# Editing a minibinder against a UEV domain-containing protein

The target is a UEV domain-containing protein from Otomorpha.

Target sequence: MTTITKKSVKKMLPKTYKHRKVVLAEIITVLSQYKYLEPVLDRFVYTDGTVKQLISLVGTIQVVCQGKHYNTPVCIWLEQSYPCTAPICYVHPTKEMMVISSSYMNNNGQVLLPYLDEWTHPEYDLISLIQVMIAVFSETPPLCMRPKALTNSQAYSVAENCVALLREDGLPFQGNNETNC

Starting binder sequence: NEEFTKEEAEKEFKELKELAKNIEDKNEVFYGIAIDMLQELEDYLNSGKKKFPKVQYRKAKRLFKVFQ

A model of the two together, with the target as the first chain:
Amino acid sequence: MTTITKKSVKKMLPKTYKHRKVVLAEIITVLSQYKYLEPVLDRFVYTDGTVKQLISLVGTIQVVCQGKHYNTPVCIWLEQSYPCTAPICYVHPTKEMMVISSSYMNNNGQVLLPYLDEWTHPEYDLISLIQVMIAVFSETPPLCMRPKALTNSQAYSVAENCVALLREDGLPFQGNNETNC
Amino acid sequence: NEEFTKEEAEKEFKELKELAKNIEDKNEVFYGIAIDMLQELEDYLNSGKKKFPKVQYRKAKRLFKVFQ
Repeated sequence: MTTITKKSVKKMLPKTYKHRKVVLAEIITVLSQYKYLEPVLDRFVYTDGTVKQLISLVGTIQVVCQGKHYNTPVCIWLEQSYPCTAPICYVHPTKEMMVISSSYMNNNGQVLLPYLDEWTHPEYDLISLIQVMIAVFSETPPLCMRPKALTNSQAYSVAENCVALLREDGLPFQGNNETNC
Repeated sequence: NEEFTKEEAEKEFKELKELAKNIEDKNEVFYGIAIDMLQELEDYLNSGKKKFPKVQYRKAKRLFKVFQ
């Protein structure tokens, strides 16, 4: 695990962010509590085709569903005027996973929570958002494993597919090489 | 204006405790989070301070209402 410093995050944060102190403080708080998230600077493509360099928090958050632990892959994007705008949140399925759409999740893996719709600073922040996501995903898993192609008659089960996501290293995948199957 | 007195904070804390009770039957994971937040607020109430930031109570209230 790489130690992330306040100085390294500050260096990464584009000058285009309007509220740099708040962004930096919230990112550091998240990283101190969620060890499998990392800040990533990448291009974000809006639906109208506009591209912006945005910082995101990428990796896994640990979710407990039906007594079992999962490393749920997520990406949390902060727009340039954050915290005045809500984060844009996705789950990021691996190749062996698929999105389970629900009232909290669209088919593209974007998180749809009333918490995000009601976003105001300073009452809403990233730490609380992650806690809401963990709680929601504990009852409504956003991802499952894809069924194997070899079993055409096998009934598809979301709960069985979700069981295989936990790894000790915090990675989202226990692929086809899992010895406990 | 931006801070509660201790008496006001204690009243808000009691209201938050009632909201948290309603979470237990709805989401066990979130109930655990709510209990941890209440413990932090209680520790601060008992810390000898006289002023208590309103924003911390507003944050908790908005969060606890997610599972009402």

All structures and effects described here are predictions from models, and none has been tested by experiment.

1. The first mutant carries Asn27→His and Arg62→Tyr. In the starting binder, our first template, loop residue Asn27 hydrogen-bonds to the target's Glu139 and Ala135 backbone, while Arg62 in helix 3 rests against target Tyr124. When both edits are introduced, predicted binding declines sharply. No reliable bound structure emerges, so the loss cannot be traced to either position.

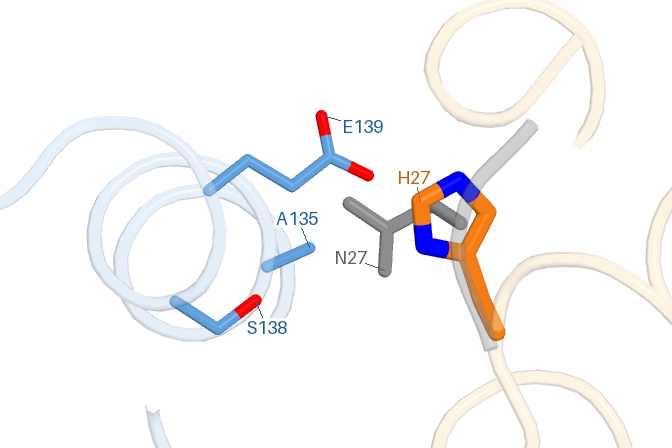
Asn27→His is shown near target Ala135, Ser138 and Glu139, with the old side chain gray, the new one orange and target residues blue. Only one of the repeated predictions is pictured each time, with dashes for its possible hydrogen bonds; the text counts only contacts that most of the models share.

2. Glu28→Pro and Phe30→Met both lie in helix 2. Glu28 has no lasting contact with the target, whereas Phe30 lies against target Val132 and Ala135. The pair improves predicted binding and becomes the template. Pro28 grazes target Glu139, and Met30 keeps the Ala135 contact. Binder Val66 gains target Tyr115, while binder Leu63 loses target Ser128. Proline may steady the start of the helix, or flexible methionine may fit more easily, but their contributions are not separated.

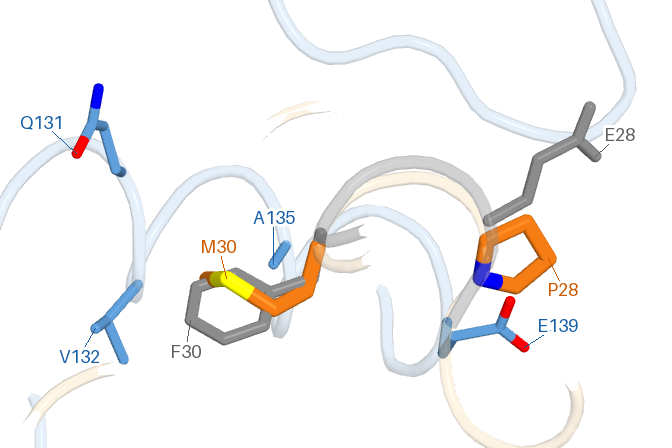
Phe30→Met and Glu28→Pro appear with target Gln131, Val132, Ala135 and Glu139.

3. Met30→Phe restores the original ring, and Arg62→Glu reverses a charge. In the template, Met30 touches target Ala135, and Arg62 touches target Glu123 and Tyr124. This mutant is expected to bind less tightly than the template. Phe30 still meets Ala135, and Glu62 hydrogen-bonds to Tyr124 but sits near target Glu118. Repulsion between these acids is a plausible cost, although the returning ring may also matter, and binder Val29 loses its contact with Ala135.

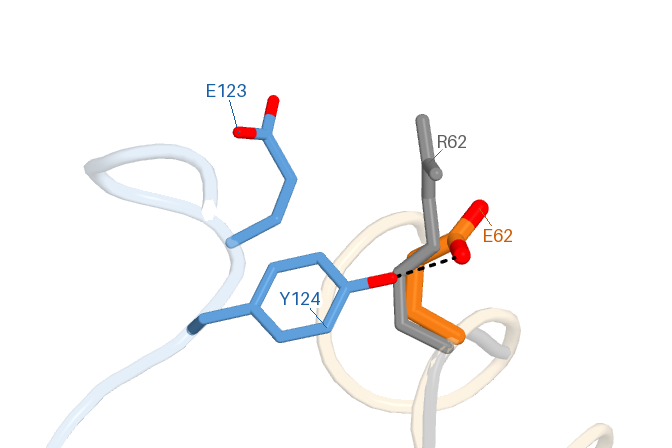
Arg62→Glu is shown beside target Glu123 and Tyr124.

4. Asn27→Gln and Val55→Ile each add one carbon. Asn27 nestles against target Ala135 and bonds to its backbone, and Val55 in helix 3 touches target Pro122. When these edits enter the template, modelled binding declines steeply. Both new residues keep those contacts, and Gln27 adds a hydrogen bond to target Ser138, yet binder Phe67 loses target Val136. A longer side chain may shift how the binder sits, though the contacts hardly explain so large a loss.

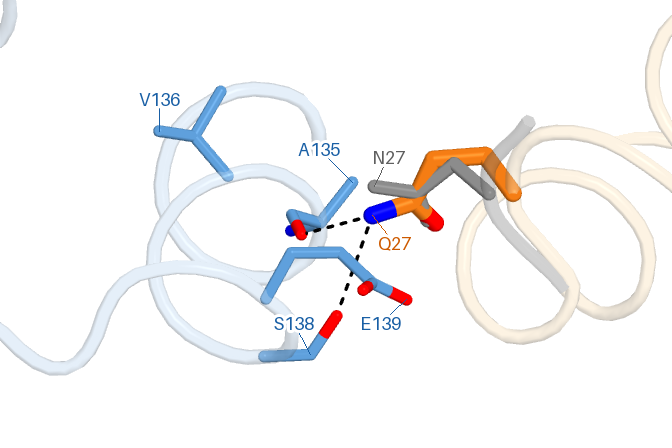
Asn27→Gln appears with target Ala135, Val136, Ser138 and Glu139.

5. Asn27→Tyr and Met30→Trp place large rings at two positions that touch target Ala135. The edits greatly weaken predicted binding. The model finds no dependable placement for the binder. Alanine's small side chain allows a close approach, which bulky rings could obstruct.

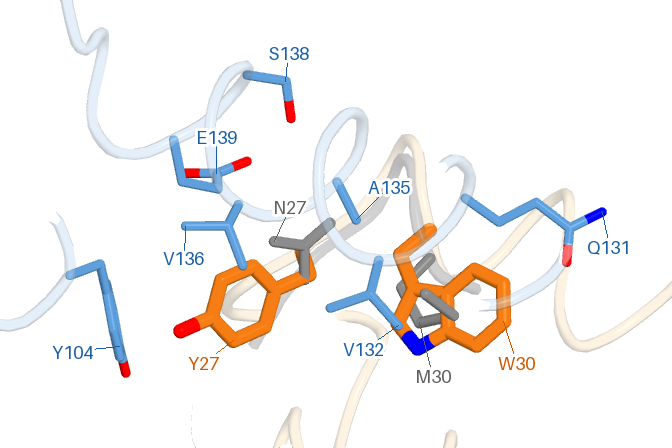
Met30→Trp and Asn27→Tyr are shown among target residues including Val132, Ala135 and Glu139.

6. Val29→Ile and Met30→Leu exchange hydrophobic side chains in helix 2. Val29 contacts target Ala135 and Ser138, and Met30 shares Ala135. This mutant is expected to bind far less tightly than the template. Its contacts cannot be assigned with confidence, but the result suggests that size and branching matter on this surface even when hydrophobic character is preserved.

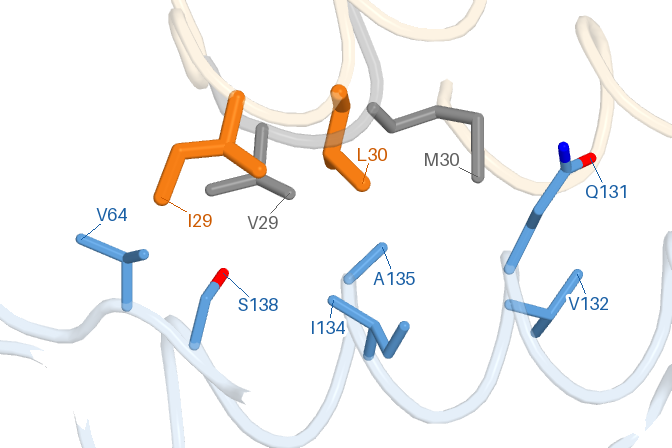
Val29→Ile and Met30→Leu appear among target residues including Val132, Ile134, Ala135 and Ser138.

7. The next edits are Lys59→Pro and Phe67→Pro. Lys59 in helix 3 touches target Glu123 and forms a salt bridge with target Asp125, while Phe67, in the terminal loop, covers target Ala135 and Val136. When both prolines are introduced, computed binding declines sharply. No trustworthy complex results. Proline could distort helix 3, and removing the ring could sacrifice hydrophobic packing.

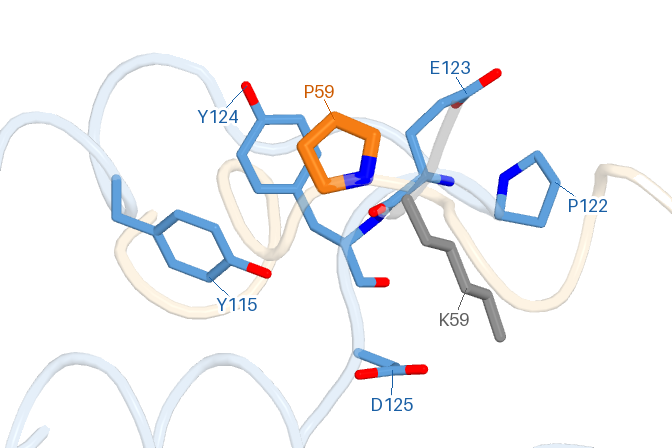
Lys59→Pro is overlaid on the template's pose, near target Tyr115, Pro122, Glu123, Tyr124 and Asp125.

8. Lys65→Gln removes a charge from a helix 3 position with no persistent target contact. The edit has essentially no effect on predicted binding, and the template is retained. Gln65 also stays clear of the target, which probably explains the tolerance.

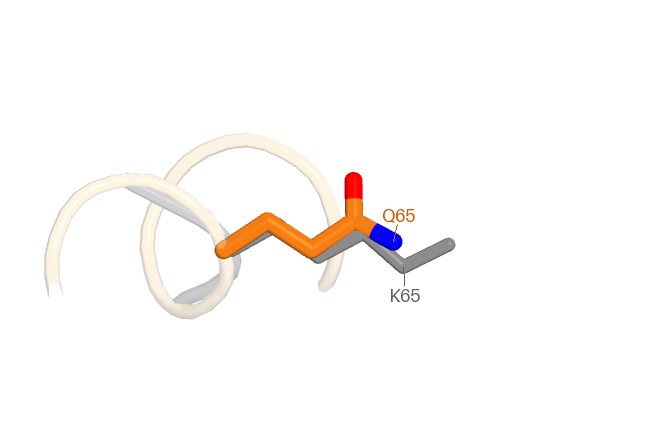
Lys65→Gln is shown with no target residue near enough to draw.

9. Phe67→Leu replaces the ring that covers target Ala135 and Val136. Taken alone, this edit is expected to leave the binder far weaker than the template. The bound arrangement becomes uncertain. Leucine is also hydrophobic, so the position seems to depend on phenylalanine's reach or flat shape.

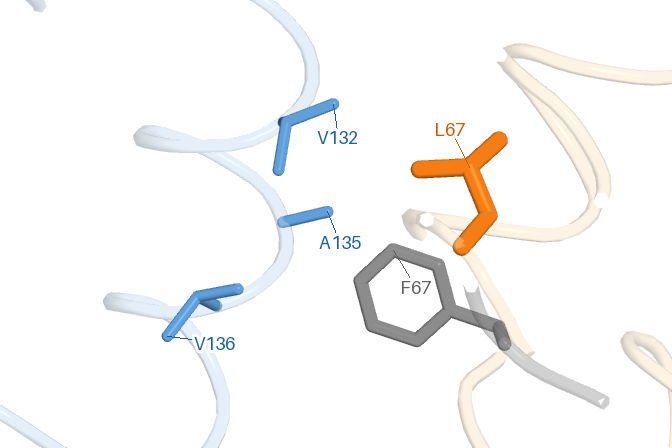
Phe67→Leu is overlaid on the template's pose, beside target Val132, Ala135 and Val136.

10. Val55→Ile now appears by itself, at the position touching target Pro122. When it is introduced, predicted binding holds steady, and the template keeps valine. Ile55 reaches target Glu123 as well as Pro122, with no evident benefit. This points to Asn27→Gln as the likely source of the loss in mutant 4.

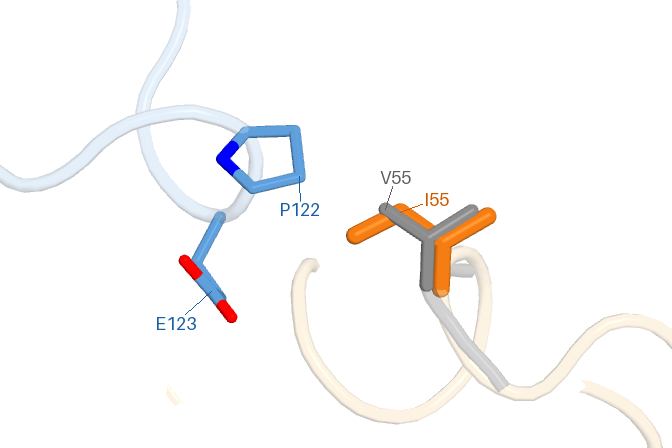
Val55→Ile appears with target Pro122 and Glu123.

11. Asn27→Val and Lys59→Leu replace two polar residues, one bonded to the backbone of target Ala135 and the other paired with target Asp125. Together they severely weaken modelled binding. No convincing bound structure is found. Neither new side chain can make its predecessor's polar interaction, but this mutant alone cannot show which matters more.

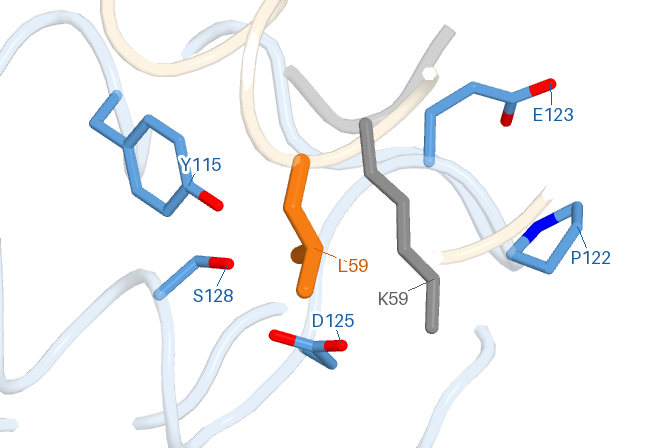
Lys59→Leu is overlaid on the template's pose, near target Tyr115, Pro122, Glu123, Asp125 and Ser128.

12. Arg58→His is paired with Phe67→Tyr. Arg58 in helix 3 forms a salt bridge with target Glu123, and Phe67 lies over target Ala135 and Val136. The mutant is predicted to bind much less tightly than the template. Its position on the target is unresolved. Histidine, shorter and mostly neutral, may forfeit the salt bridge, and tyrosine's hydroxyl may suit the nonpolar patch poorly.

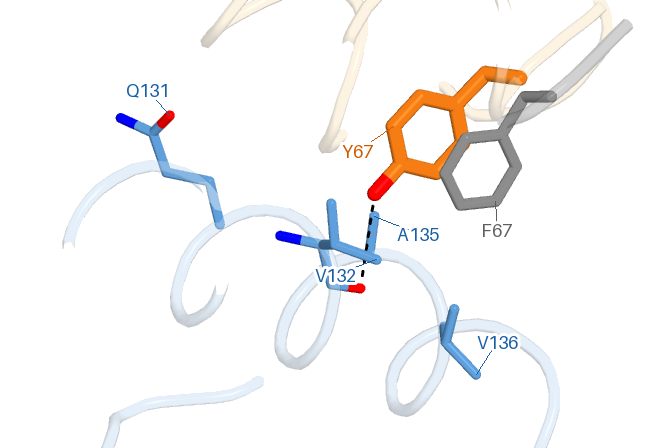
Phe67→Tyr is shown with target Gln131, Val132, Ala135 and Val136.

13. Met37→Arg alters a helix 2 residue that makes no consistent target contact. When it is introduced, predicted binding improves greatly, and this mutant becomes the template. Arg37 hydrogen-bonds to target Ser128 and Gln131. Binder Val29 gains packing against target Ile134, and binder Lys59 against target Pro122 and Asp125, although binder Val66 loses target Tyr115. Arginine's length and multiple hydrogen-bond donors probably let it span two polar partners and seat the binder more snugly.

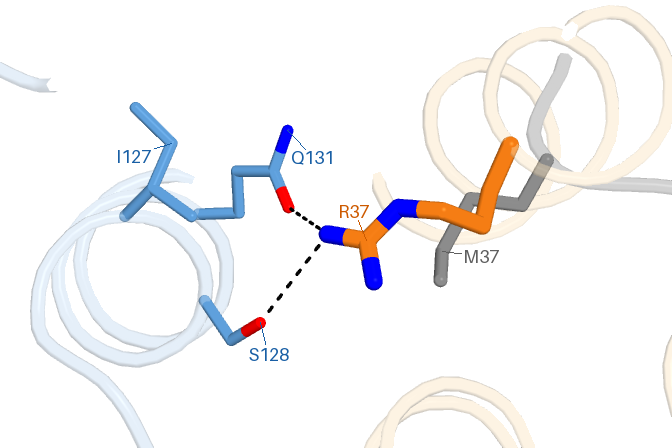
Met37→Arg appears with target Ile127, Ser128 and Gln131.

14. Lys59→Met and Arg62→Lys both fall in helix 3. Lys59 now lies against target Pro122, Glu123 and Asp125, forming a salt bridge with the last, and Arg62 touches target Tyr124. The edits have little effect on computed binding and are not carried forward. Met59 still touches Glu123 and Asp125, and Lys62 keeps Tyr124. The salt bridge at position 59 therefore appears dispensable.

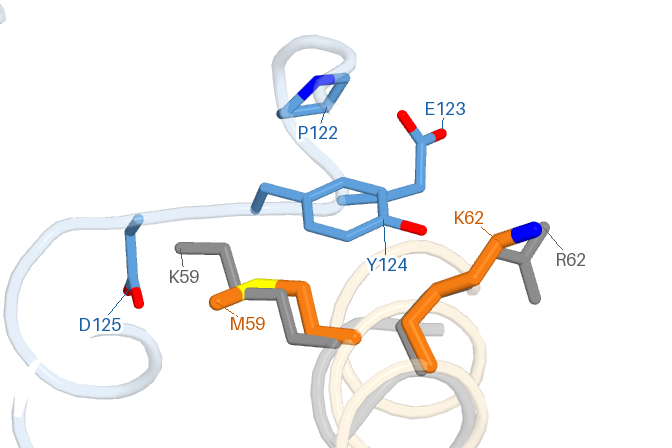
Lys59→Met and Arg62→Lys are shown beside target Pro122, Glu123, Tyr124 and Asp125.

15. Pro28→Arg accompanies Phe67→Trp. Pro28 only brushes target Glu139, while Phe67 contacts target Ala135 and Val136. This mutant is expected to bind less tightly than the template. Arg28 finds no stable partner. Trp67 keeps Ala135 but trades Val136 for target Val132, which binder Met30 touches in the template and now loses. The larger ring may displace methionine, though losing proline's rigidity could also contribute.

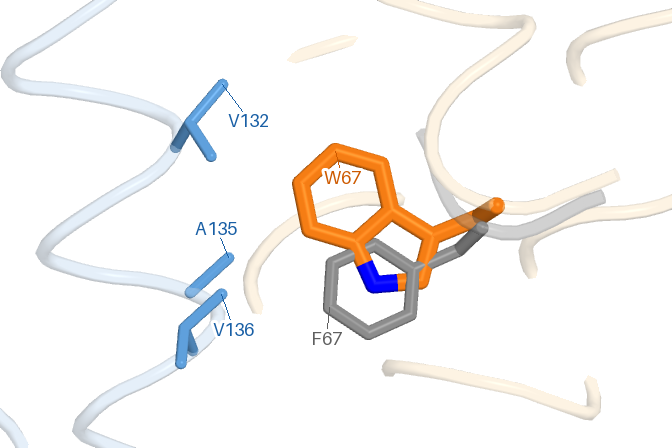
Phe67→Trp appears with target Val132, Ala135 and Val136.

16. Lys59→Arg preserves the positive charge that pairs with target Asp125. When it is introduced, modelled binding holds steady, and the template stands. Arg59 keeps that salt bridge and bonds to the backbone of target Pro122. Binder Leu63 regains target Ser128, but binder Arg58 loses its salt bridge with target Glu123, so gains and losses may cancel.

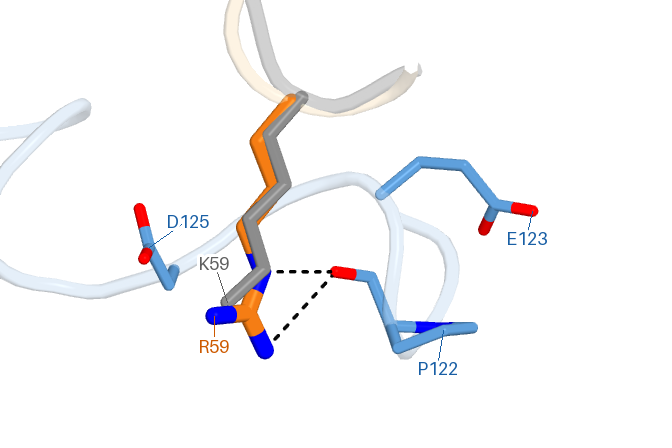
Lys59→Arg is shown near target Pro122, Glu123 and Asp125.

17. Lys59→Leu removes the charge from the same position beside target Pro122, Glu123 and Asp125. The edit has no appreciable effect on predicted binding and is not adopted. Leu59 lies against target Glu123, Tyr124 and Asp125. Again binder Leu63 gains target Ser128 and binder Arg58 loses its salt bridge. Packing seems sufficient here, which implicates Asn27→Val in mutant 11, although that mutant comes from an earlier template.

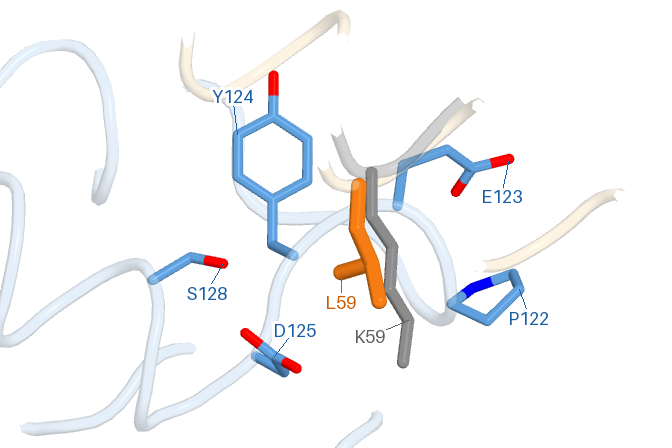
Lys59→Leu appears with target Pro122, Glu123, Tyr124, Asp125 and Ser128.

The best design is mutant 13, which carries Glu28→Pro, Phe30→Met and Met37→Arg. Its interface is modelled with confidence, and it is predicted to bind far better than the starting binder.

Final binder sequence: NEEFTKEEAEKEFKELKELAKNIEDKNPVMYGIAIDRLQELEDYLNSGKKKFPKVQYRKAKRLFKVFQ

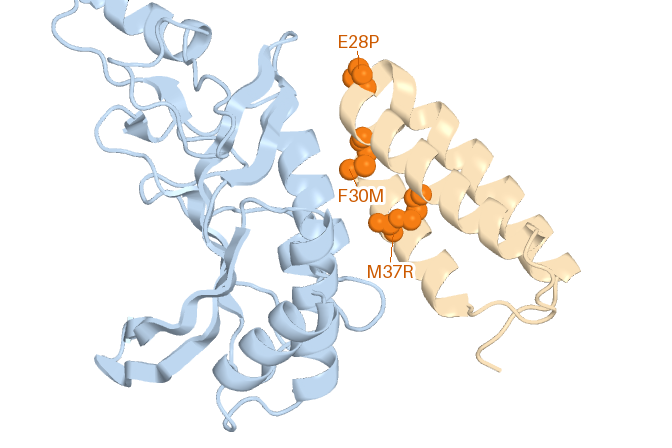
The final complex shows the target in pale blue and the binder in pale orange, with side chains that differ from the start as orange spheres.

The predictions favor a binder that fits closely around the target helix bearing Val132, Ala135 and Val136. On the binder, this means a compact asparagine at 27 to bond to the target backbone, valine at 29, proline at 28 together with methionine at 30, and phenylalanine at 67. The clearest gain comes from arginine at 37, which reaches target Ser128 and Gln131. Binder Ile33 and Val66 add packing, though neither is varied.

The target loop from Pro122 to Asp125 appears more forgiving. Binder position 55 accepts valine or isoleucine, and 59 accepts lysine, arginine, methionine or leucine. Arginine at 58 and arginine or lysine at 62 suit this acidic region. The predictions argue against leucine at 67 and, from combined edits only, against other replacements of Phe67 or Asn27, bulkier or differently branched residues at 29 and 30, proline within helix 3, and an acid at 62.